The starting design is an antibody Fv modelled against a GNAT family acetyltransferase from Streptococcus. None of these binders has been made or assayed, so every structure and outcome is a prediction.

Target sequence: MDNIVLRTATPSDLDGLFALYQAEQWTNFTKEKVAAMLEASASIWLVLEEAGEIIGFARYITDGVETTFIGEIIVAKSHRRQGLGRRLIEEIEARQPATRIELASEEDGFYKALGFIPIGSALRLRK

Starting design: VH: QVQLQESGPGLVKPSQTLSLTCSFSGFSISTPNYLYGWIRQPSGKGLEWLAYIGYEGFTEYNPSLKSRLTISKDTSKNQVSLKITSVTAADTAVYFCARVKLGRIDYWGQGTLVTVSS VL: DIQMTQSTSSLSASVGDRVTITCRASQQIDKALAWYQQKPGKAVKLLIRYADRLQSGVPSRFSGSGSGTDYTLTISSLQQEDFATYFCQQLDELPPTFGQGTKLEIK

Predicted structure:
């Protein structure tokens, strides 16, 4: 049995969440942006906690009816290869069973094995 | 409550096309985040995945059999179908339909035996 | 393709025994493994998902464990209804692949 707790994030998780973005070198996610995202009502955060440390998370947005979009999933390098990404996705699906669960992926193999299918290209409006 | 029922011909002659249908009850195949598929078990051998079909008709096939397989669904009839062309004795098996959630098969049909014989 | 090996094809045991069935993957599958129970004339039943998570409605005497390439299904106190064939499936990548099965027989 593991000591890893899956729970909804709280504001006190900010430092742990930011550290995971930094470890992935996702520099667009500044601490101020993560703090604002953490307070945004459209963002829902699931965290994995072990001994008071945030070791992984998933952030998603949803209308609860049609679409749930997973913005980010990050598992700490020290805790990879334990199925924790799958655990986060299973919880998202359990909470949002009526919606399509969608994301943009650079690593299709993992998600295809979970039953995700390609539905088109991800496009971003340039500014 | 969820039930899957295969139907098929029982006996098919070599070189013909094998057609199988899976009927779902207690569940709609329009439900998001599921795949539907076919798995077979030849006599005395292990299970072999054939195909999945999912959201908006996306399909995945076993690469070793892909040229002979077609999976389809009919949402209005709540059915999933499989065709295997140019059958041989090696296609003799029990055929199972499956509902797939996040990679695992959470419901199977009871299986239908198809024998390929002249 | 990831090959799944169940080295024991048949196992004899008595009611009340603790039984362990093993499954080995040809590469690390990160706990992406399911266990199934197959009885003649009945639909196959999902027991365990993600190596160690018990499916709803499955008795608590069933458990799964393992990581990396080596996984086990354990029945802590065998019951009459547990005599069946058990097989594993990897769900780490497509195609999904299955162990050949371990038949659990009455001694």
């Amino acid at each position: 049995m593991d000591n890893i707790v899956l729970r909804t994030a709280t504001p006190s998780d900010l430092d742990g969440l930011f550290a995971l973005y930094q470890a992935e070198q996702w520099t667009n996610f500044t601490k101020e942006k993560v703090a604002a995202m953490l307070e945004a009502s459209a963002s829902i955060w699931l965290v994995l906690e072990e001994a008071g440390e945030i070791i992984g998370f998933a952030r998603y947005i949803t209308d609860g009816v049609e679409t749930t979009f997973i913005g980010e999933i990050i598992v700490a390098k020290s805790h990879r290869r334990q199925g924790l990404g799958r655990r986060l996705i299973e919880e998202i699906e359990a909470r949002q069973p009526a919606t399509r669960i969608e994301l943009a992926s650079e690593e299709d193999g993992f998600y295809k094995a979970l039953g995700f299918i390609p539905i088109g290209s991800a496009l971003r409006l340039r500014k | 409550q969820v039930q899957l029922q295969e139907s098929g011909p029982g006996l098919v002659k070599p070189s013909q096309t094998l057609s199988l249908t899976c009927s779902f009850s207690g569940f709609s195949i329009s439900t998001p985040n599921y795949l539907y598929g076919w798995i077979r078990q030849p006599s005395g051998k292990g299970l072999e995945w054939l195909a999945y079909i999912g959201y908006e008709g996306f399909t995945e096939y076993n690469p070793s059999l892909k040229s002979r397989l077609t999976i389809s669904k009919d949402t209005s009839k709540n059915q999933v179908s499989l065709k295997i062309t140019s059958v041989t004795a090696a296609d003799t098996a029990v055929y199972f339909c499956a509902r797939v959630k996040l990679g695992r098969i959470d419901y199977w049909g009871q299986g239908t035996l198809v024998t390929v014989s002249s | 393709d990831i090959q799944m090996t169940q080295s024991t094809s048949s196992l004899s045991a008595s009611v009340g025994d603790r039984v362990t069935i093993t499954c080995r993957a040809s590469q690390q599958i990160d706990k992406a493994l399911a266990w199934y129970q197959q009885k003649p004339g009945k639909a196959v039943k999902l027991l365990i998902r993600y190596a160690d998570r018990l499916q709803s409605g499955v008795p608590s005497r069933f458990s799964g464990s393992g990581s990396g390439t080596d996984y086990t299904l354990t029945i802590s106190s065998l019951q009459q209804e547990d005599f069946a064939t058990y097989f594993c499936q990897q769900l780490d990548e497509l195609p999904p692949t299955f162990g050949q099965g371990t038949k659990l027989e009455i001694k």

Numbering is sequential along each chain and follows no antibody scheme. Binder residues are marked heavy or light, and unmarked residues belong to the target.

The light chain sits over a target loop and the adjoining helix. Light D30 forms a salt bridge with R81, and light D92 with R86, while light A32 and light Y50 rest against R86. Further along the helix, E90 pairs with light R49, light R53 and heavy R104, and E93 with heavy K101. The heavy chain also covers T99 to I101 and reaches the stretch from K112 to P118.

Each variant is built on and compared with the reference, the best design so far.

## Variant 1: light A32→E

If light A32→E is applied, predicted binding goes down. The alanine in CDR-L1 lies against R86, and with glutamate there the complex has no reliable placement. An acid beside an arginine looks attractive, but the space may be too tight for it. The reference keeps alanine.

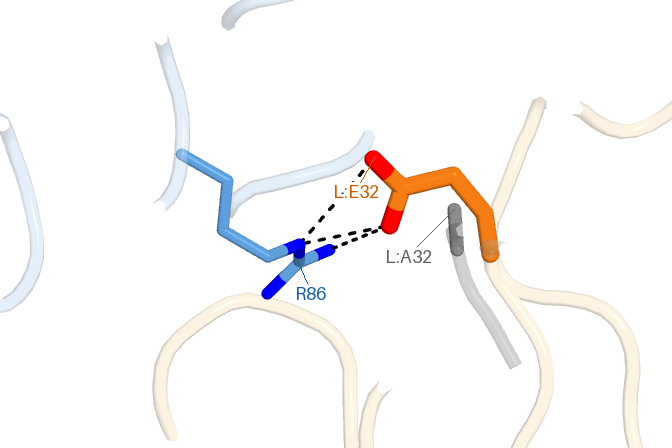
Light A32→E beside R86, with the old side chain gray, the new one orange and the target's residues blue. Dashes in these pictures mark polar contacts in a single prediction; some don't hold up in repeat predictions, and the text doesn't count them.

## Variant 2: light D30→N

With light D30→N, binding to the target drops, per model. The CDR-L1 aspartate leans on R81 and pairs with its charge. Asparagine has a similar shape but is neutral, so a lost salt bridge is the likely cost, although the variant's pose is too uncertain to confirm it. Aspartate stays.

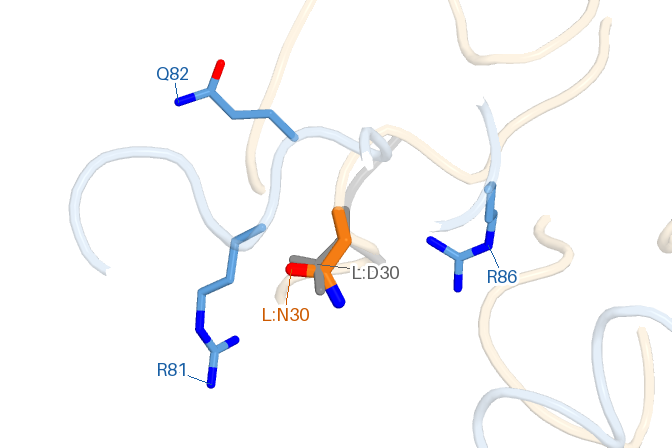
Light D30→N with R81, Q82 and R86.

## Variant 3: heavy G54→N

As a result of heavy G54→N, the binder gains predicted affinity. Glycine in CDR-H2 has no lasting contact with the target, while asparagine just grazes I117. Elsewhere, the backbone of light L91 loses its hydrogen bond to R86. These contacts do not explain the gain. This variant becomes the reference.

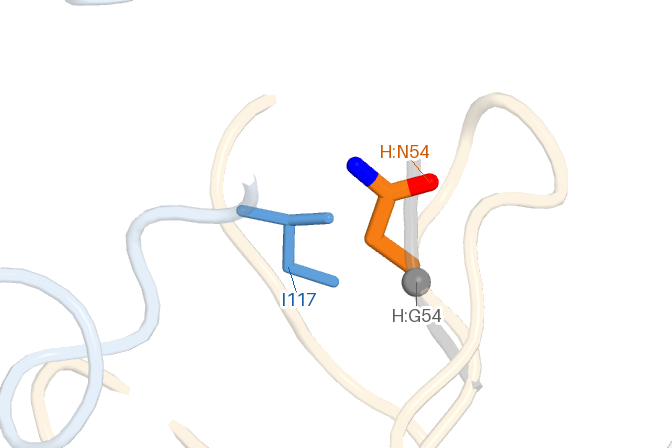
Heavy G54→N with I117.

## Variant 4: light Q28→R

The binder is modified through light Q28→R, and its computed affinity holds about steady. Glutamine in CDR-L1 rests on R81, whereas arginine puts a like charge near it. Heavy E60 also gains contact with I117, which may offset some repulsion. The replacement is not carried forward.

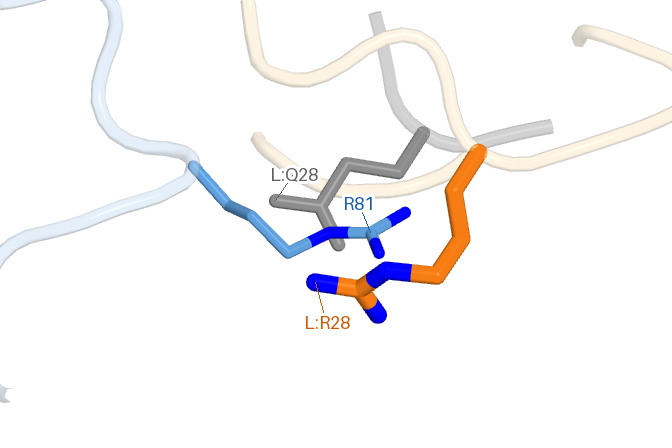
Light Q28→R with R81.

## Variant 5: light A32→G

Note on light A32→G: predicted binding goes up. Without the methyl group this position only brushes R86, but the backbones of light I29 and light D30 now hydrogen-bond to that arginine. The extra room or flexibility probably lets R86 reach the main chain of CDR-L1. Glycine joins the reference.

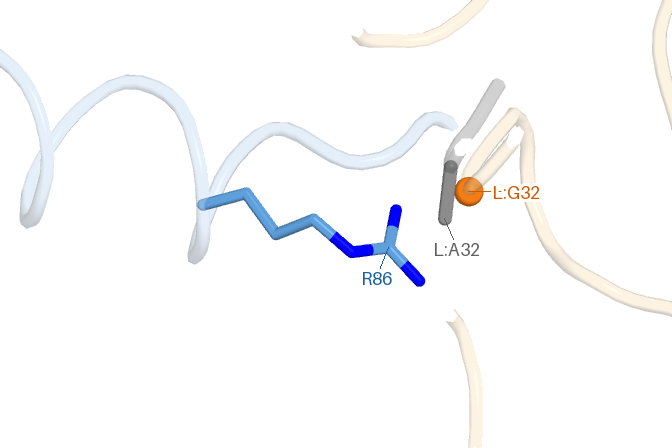
Light A32→G with R86.

## Variant 6: heavy G103→L

If heavy G103→L is applied, binding is expected to go down sharply. This CDR-H3 glycine skims A113 and L114 at the end of a target helix, and the leucine variant cannot be placed with confidence. The loop may pass too close to the helix to fit a branched side chain. Glycine stays.

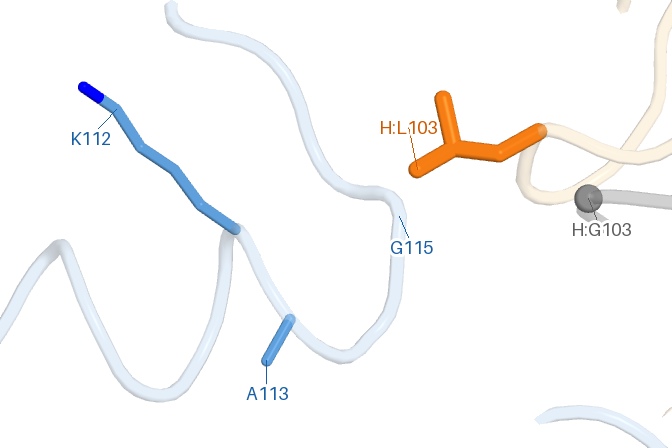
Heavy G103→L with K112, A113 and G115.

## Variant 7: light G32→S

With light G32→S, modelled binding drops. Serine hydrogen-bonds to R86, which glycine hardly touches, and the heavy chain adds packing on I117 and I119. However, the backbone bonds from light I29 and light D30 to R86 disappear, as does the salt bridge from light D30 to R81. The new bond seems worth less than the network it displaces, and the reference keeps glycine.

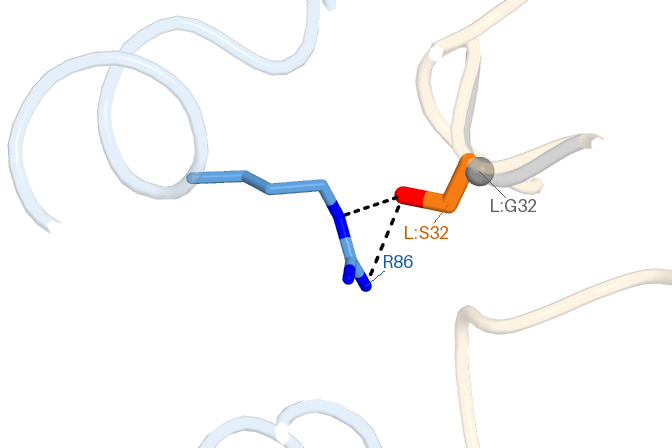
Light G32→S with R86.

## Variant 8: light R53→G

As a result of light R53→G, much predicted affinity is lost. The CDR-L2 arginine lies against R87 despite their like charges, and glycine makes no stable contact. Light R49 also stops packing on E90, and light I29 loses its backbone bond to R86. The arginine's packing, and perhaps its charge near E90, appear to outweigh the repulsion. Arginine stays.

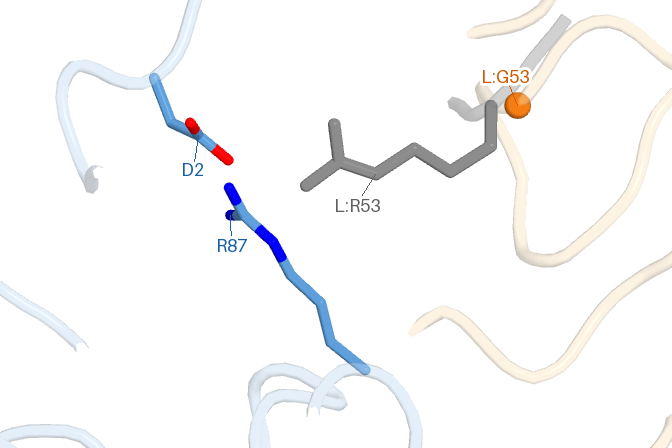
Light R53→G with the target's D2 and R87.

## Variant 9: light K31→Y

The binder is altered through light K31→Y, and its predicted affinity falls. Both side chains rest on Q82 from CDR-L1. Light L91 regains its backbone bond to R86 and light L94 meets K112, but light I29 and light D30 lose their bonds to R86, and light R49 its packing on E90. The ring may shift the loop out of position. Lysine stays.

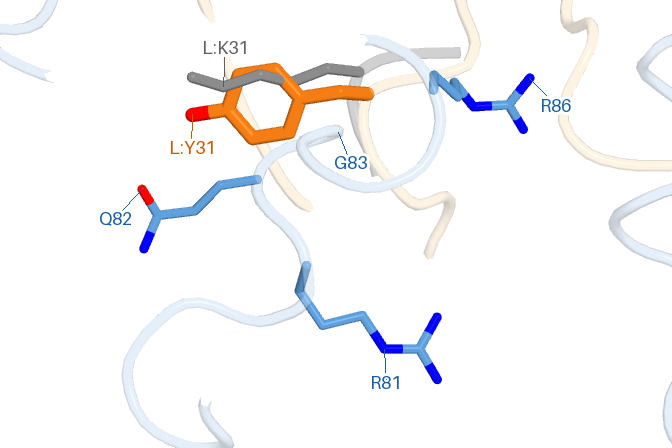
Light K31→Y with R81, Q82, G83 and R86.

## Variant 10: heavy G103→M

Note on heavy G103→M: computed binding goes down. Methionine packs against A113, L114 and G115, a surface that glycine only skims, while heavy L35 loses contact with G115. The added bulk plausibly crowds out a neighbour, so more contact at one position need not improve the whole interface. The reference is unchanged.

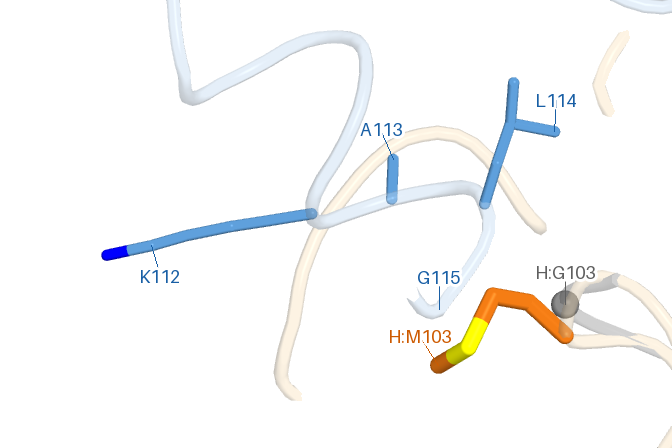
Heavy G103→M with K112, A113, L114 and G115.

## Variant 11: heavy N33→H

If heavy N33→H is applied, predicted binding goes up. Asparagine in CDR-H1 hydrogen-bonds to the T99 backbone and lies against I101. Histidine keeps both, adds a hydrogen bond to E93, and packs against E93 and P97. Its polar ring seems well suited to bridging the helix and the following loop. Light L94 also settles onto K112 and A113. Histidine enters the reference.

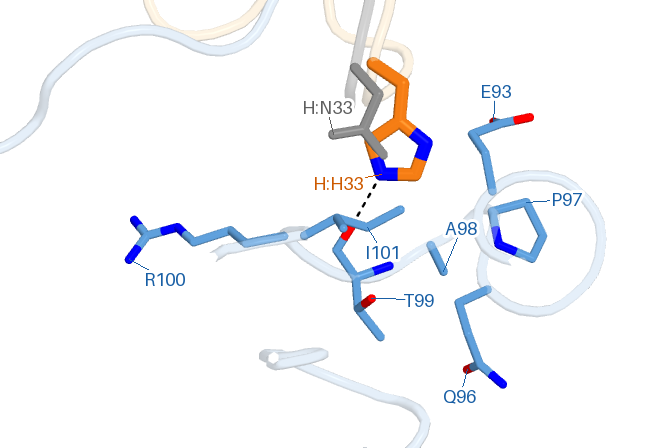
Heavy N33→H with E93 and the stretch from Q96 to I101.

## Variant 12: light L94→W

With light L94→W, binding drops, per model. Leucine in CDR-L3 fits against K112 and A113, whereas tryptophan keeps only a glancing contact with A113. The large, rigid ring probably cannot follow this helix surface as leucine does. Leucine stays.

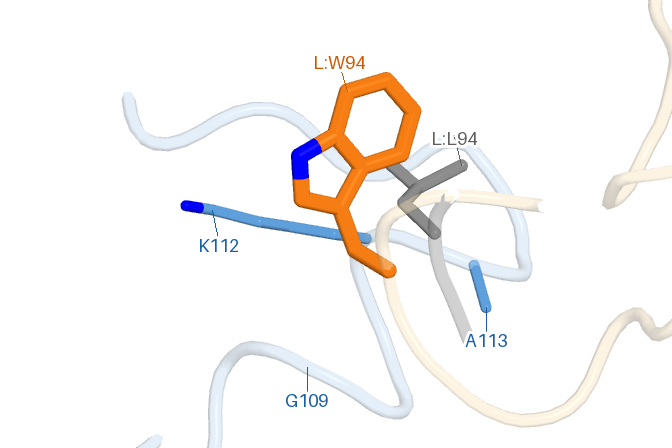
Light L94→W with G109, K112 and A113.

## Variant 13: light K31→R

As a result of light K31→R, predicted affinity declines. Lysine's packing on Q82 gives way to faint contact with Q82 and R86. Since the charge is unchanged, the likely difference is shape, with the slender lysine fitting better than arginine's broad tip. The reference keeps lysine.

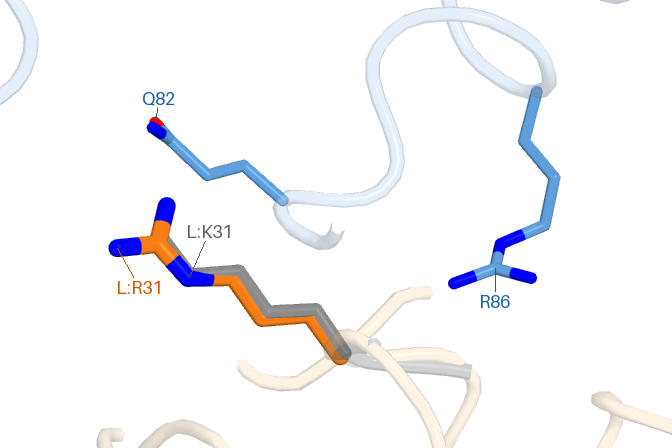
Light K31→R with Q82 and R86.

## Variant 14: heavy G103→M

The reference, now carrying heavy H33, is modified through heavy G103→M, and its computed affinity falls steeply. Glycine still skims A113 and L114, and this time methionine yields no trustworthy pose. Crowding remains a reasonable explanation, though there are no contacts to show why the penalty is larger. Glycine stays.

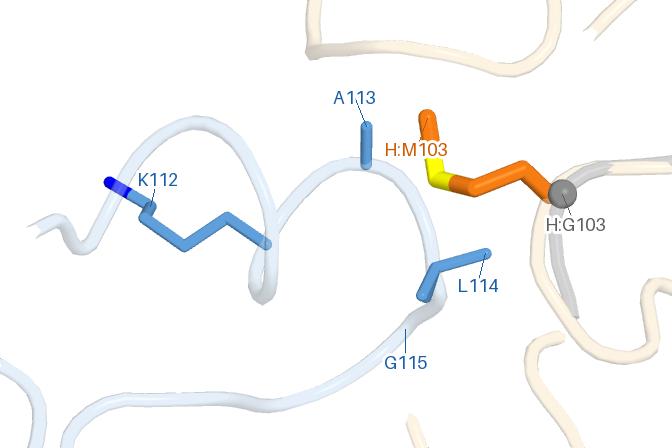
Heavy G103→M laid onto the earlier design's pose, with K112, A113, L114 and G115.

## Variant 15: light D92→Q

Note on light D92→Q: predicted binding goes up. In CDR-L3, the salt bridge to R86 becomes a hydrogen bond, and light L91 now packs against that arginine. Elsewhere, heavy E56 loses a salt bridge to R100. The longer, neutral side chain may seat R86 more snugly, although the contacts only partly account for the gain. Glutamine is carried forward.

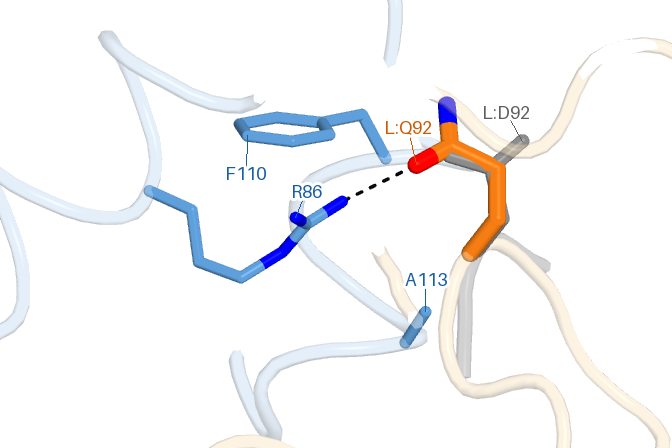
Light D92→Q with R86, F110 and A113.

## Variant 16: light K31→Y

If light K31→Y is applied to the updated reference, binding is expected to go down heavily. Lysine rests on Q82, while the tyrosine variant has no dependable pose from which to read contacts. The result agrees with the earlier suggestion that a ring disturbs CDR-L1. Lysine stays.

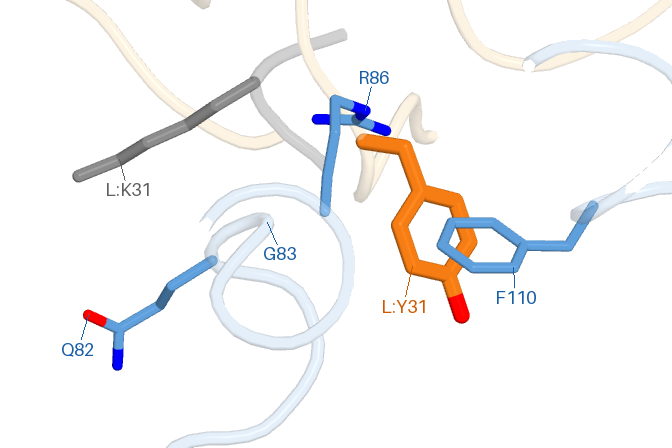
Light K31→Y laid onto the earlier design's pose, with Q82, G83, R86 and F110.

## The resulting design

The best design is variant 15, which carries heavy N33→H + heavy G54→N + light A32→G + light D92→Q. It is predicted to bind far better than the start, and its interface is modelled with confidence.

Final design: VH: QVQLQESGPGLVKPSQTLSLTCSFSGFSISTPHYLYGWIRQPSGKGLEWLAYINYEGFTEYNPSLKSRLTISKDTSKNQVSLKITSVTAADTAVYFCARVKLGRIDYWGQGTLVTVSS VL: DIQMTQSTSSLSASVGDRVTITCRASQQIDKGLAWYQQKPGKAVKLLIRYADRLQSGVPSRFSGSGSGTDYTLTISSLQQEDFATYFCQQLQELPPTFGQGTKLEIK

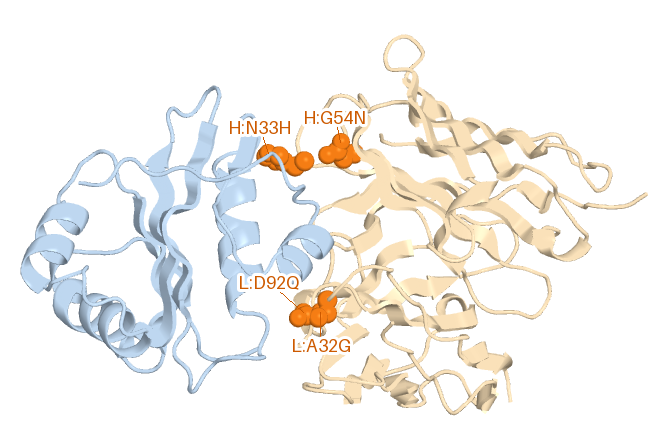
The whole final complex, with the target pale blue, the binder pale orange and the side chains that differ from the start as orange spheres.

## What this target wants from a binder

Around R86, the predictions favor room and hydrogen bonds. Glycine at light 32 does better than alanine, serine or glutamate, apparently by opening the CDR-L1 backbone to the arginine. Glutamine is preferred to aspartate at light 92, with light Y50 and light L91 supplying packing. The neighbouring target loop is best served by an acid at light 30 for R81 and by lysine at light 31 for Q82.

At E90 and E93, the favored design presents positive charge through light R49, light R53, heavy R104 and heavy K101, with heavy L102 packing alongside. Of these, only light R53 is probed, and removing its side chain carries a large predicted cost. Histidine at heavy 33 links E93 to the T99 backbone.

From K112 to I117, the predictions favor leucine at light 94, glycine at heavy 103 and, for unclear reasons, asparagine at heavy 54. They argue against bulk at heavy 103, tryptophan at light 94, and tyrosine or arginine at light 31. Across the site, they favor replacements that leave neighbouring contacts in place over those that add a contact by displacing them.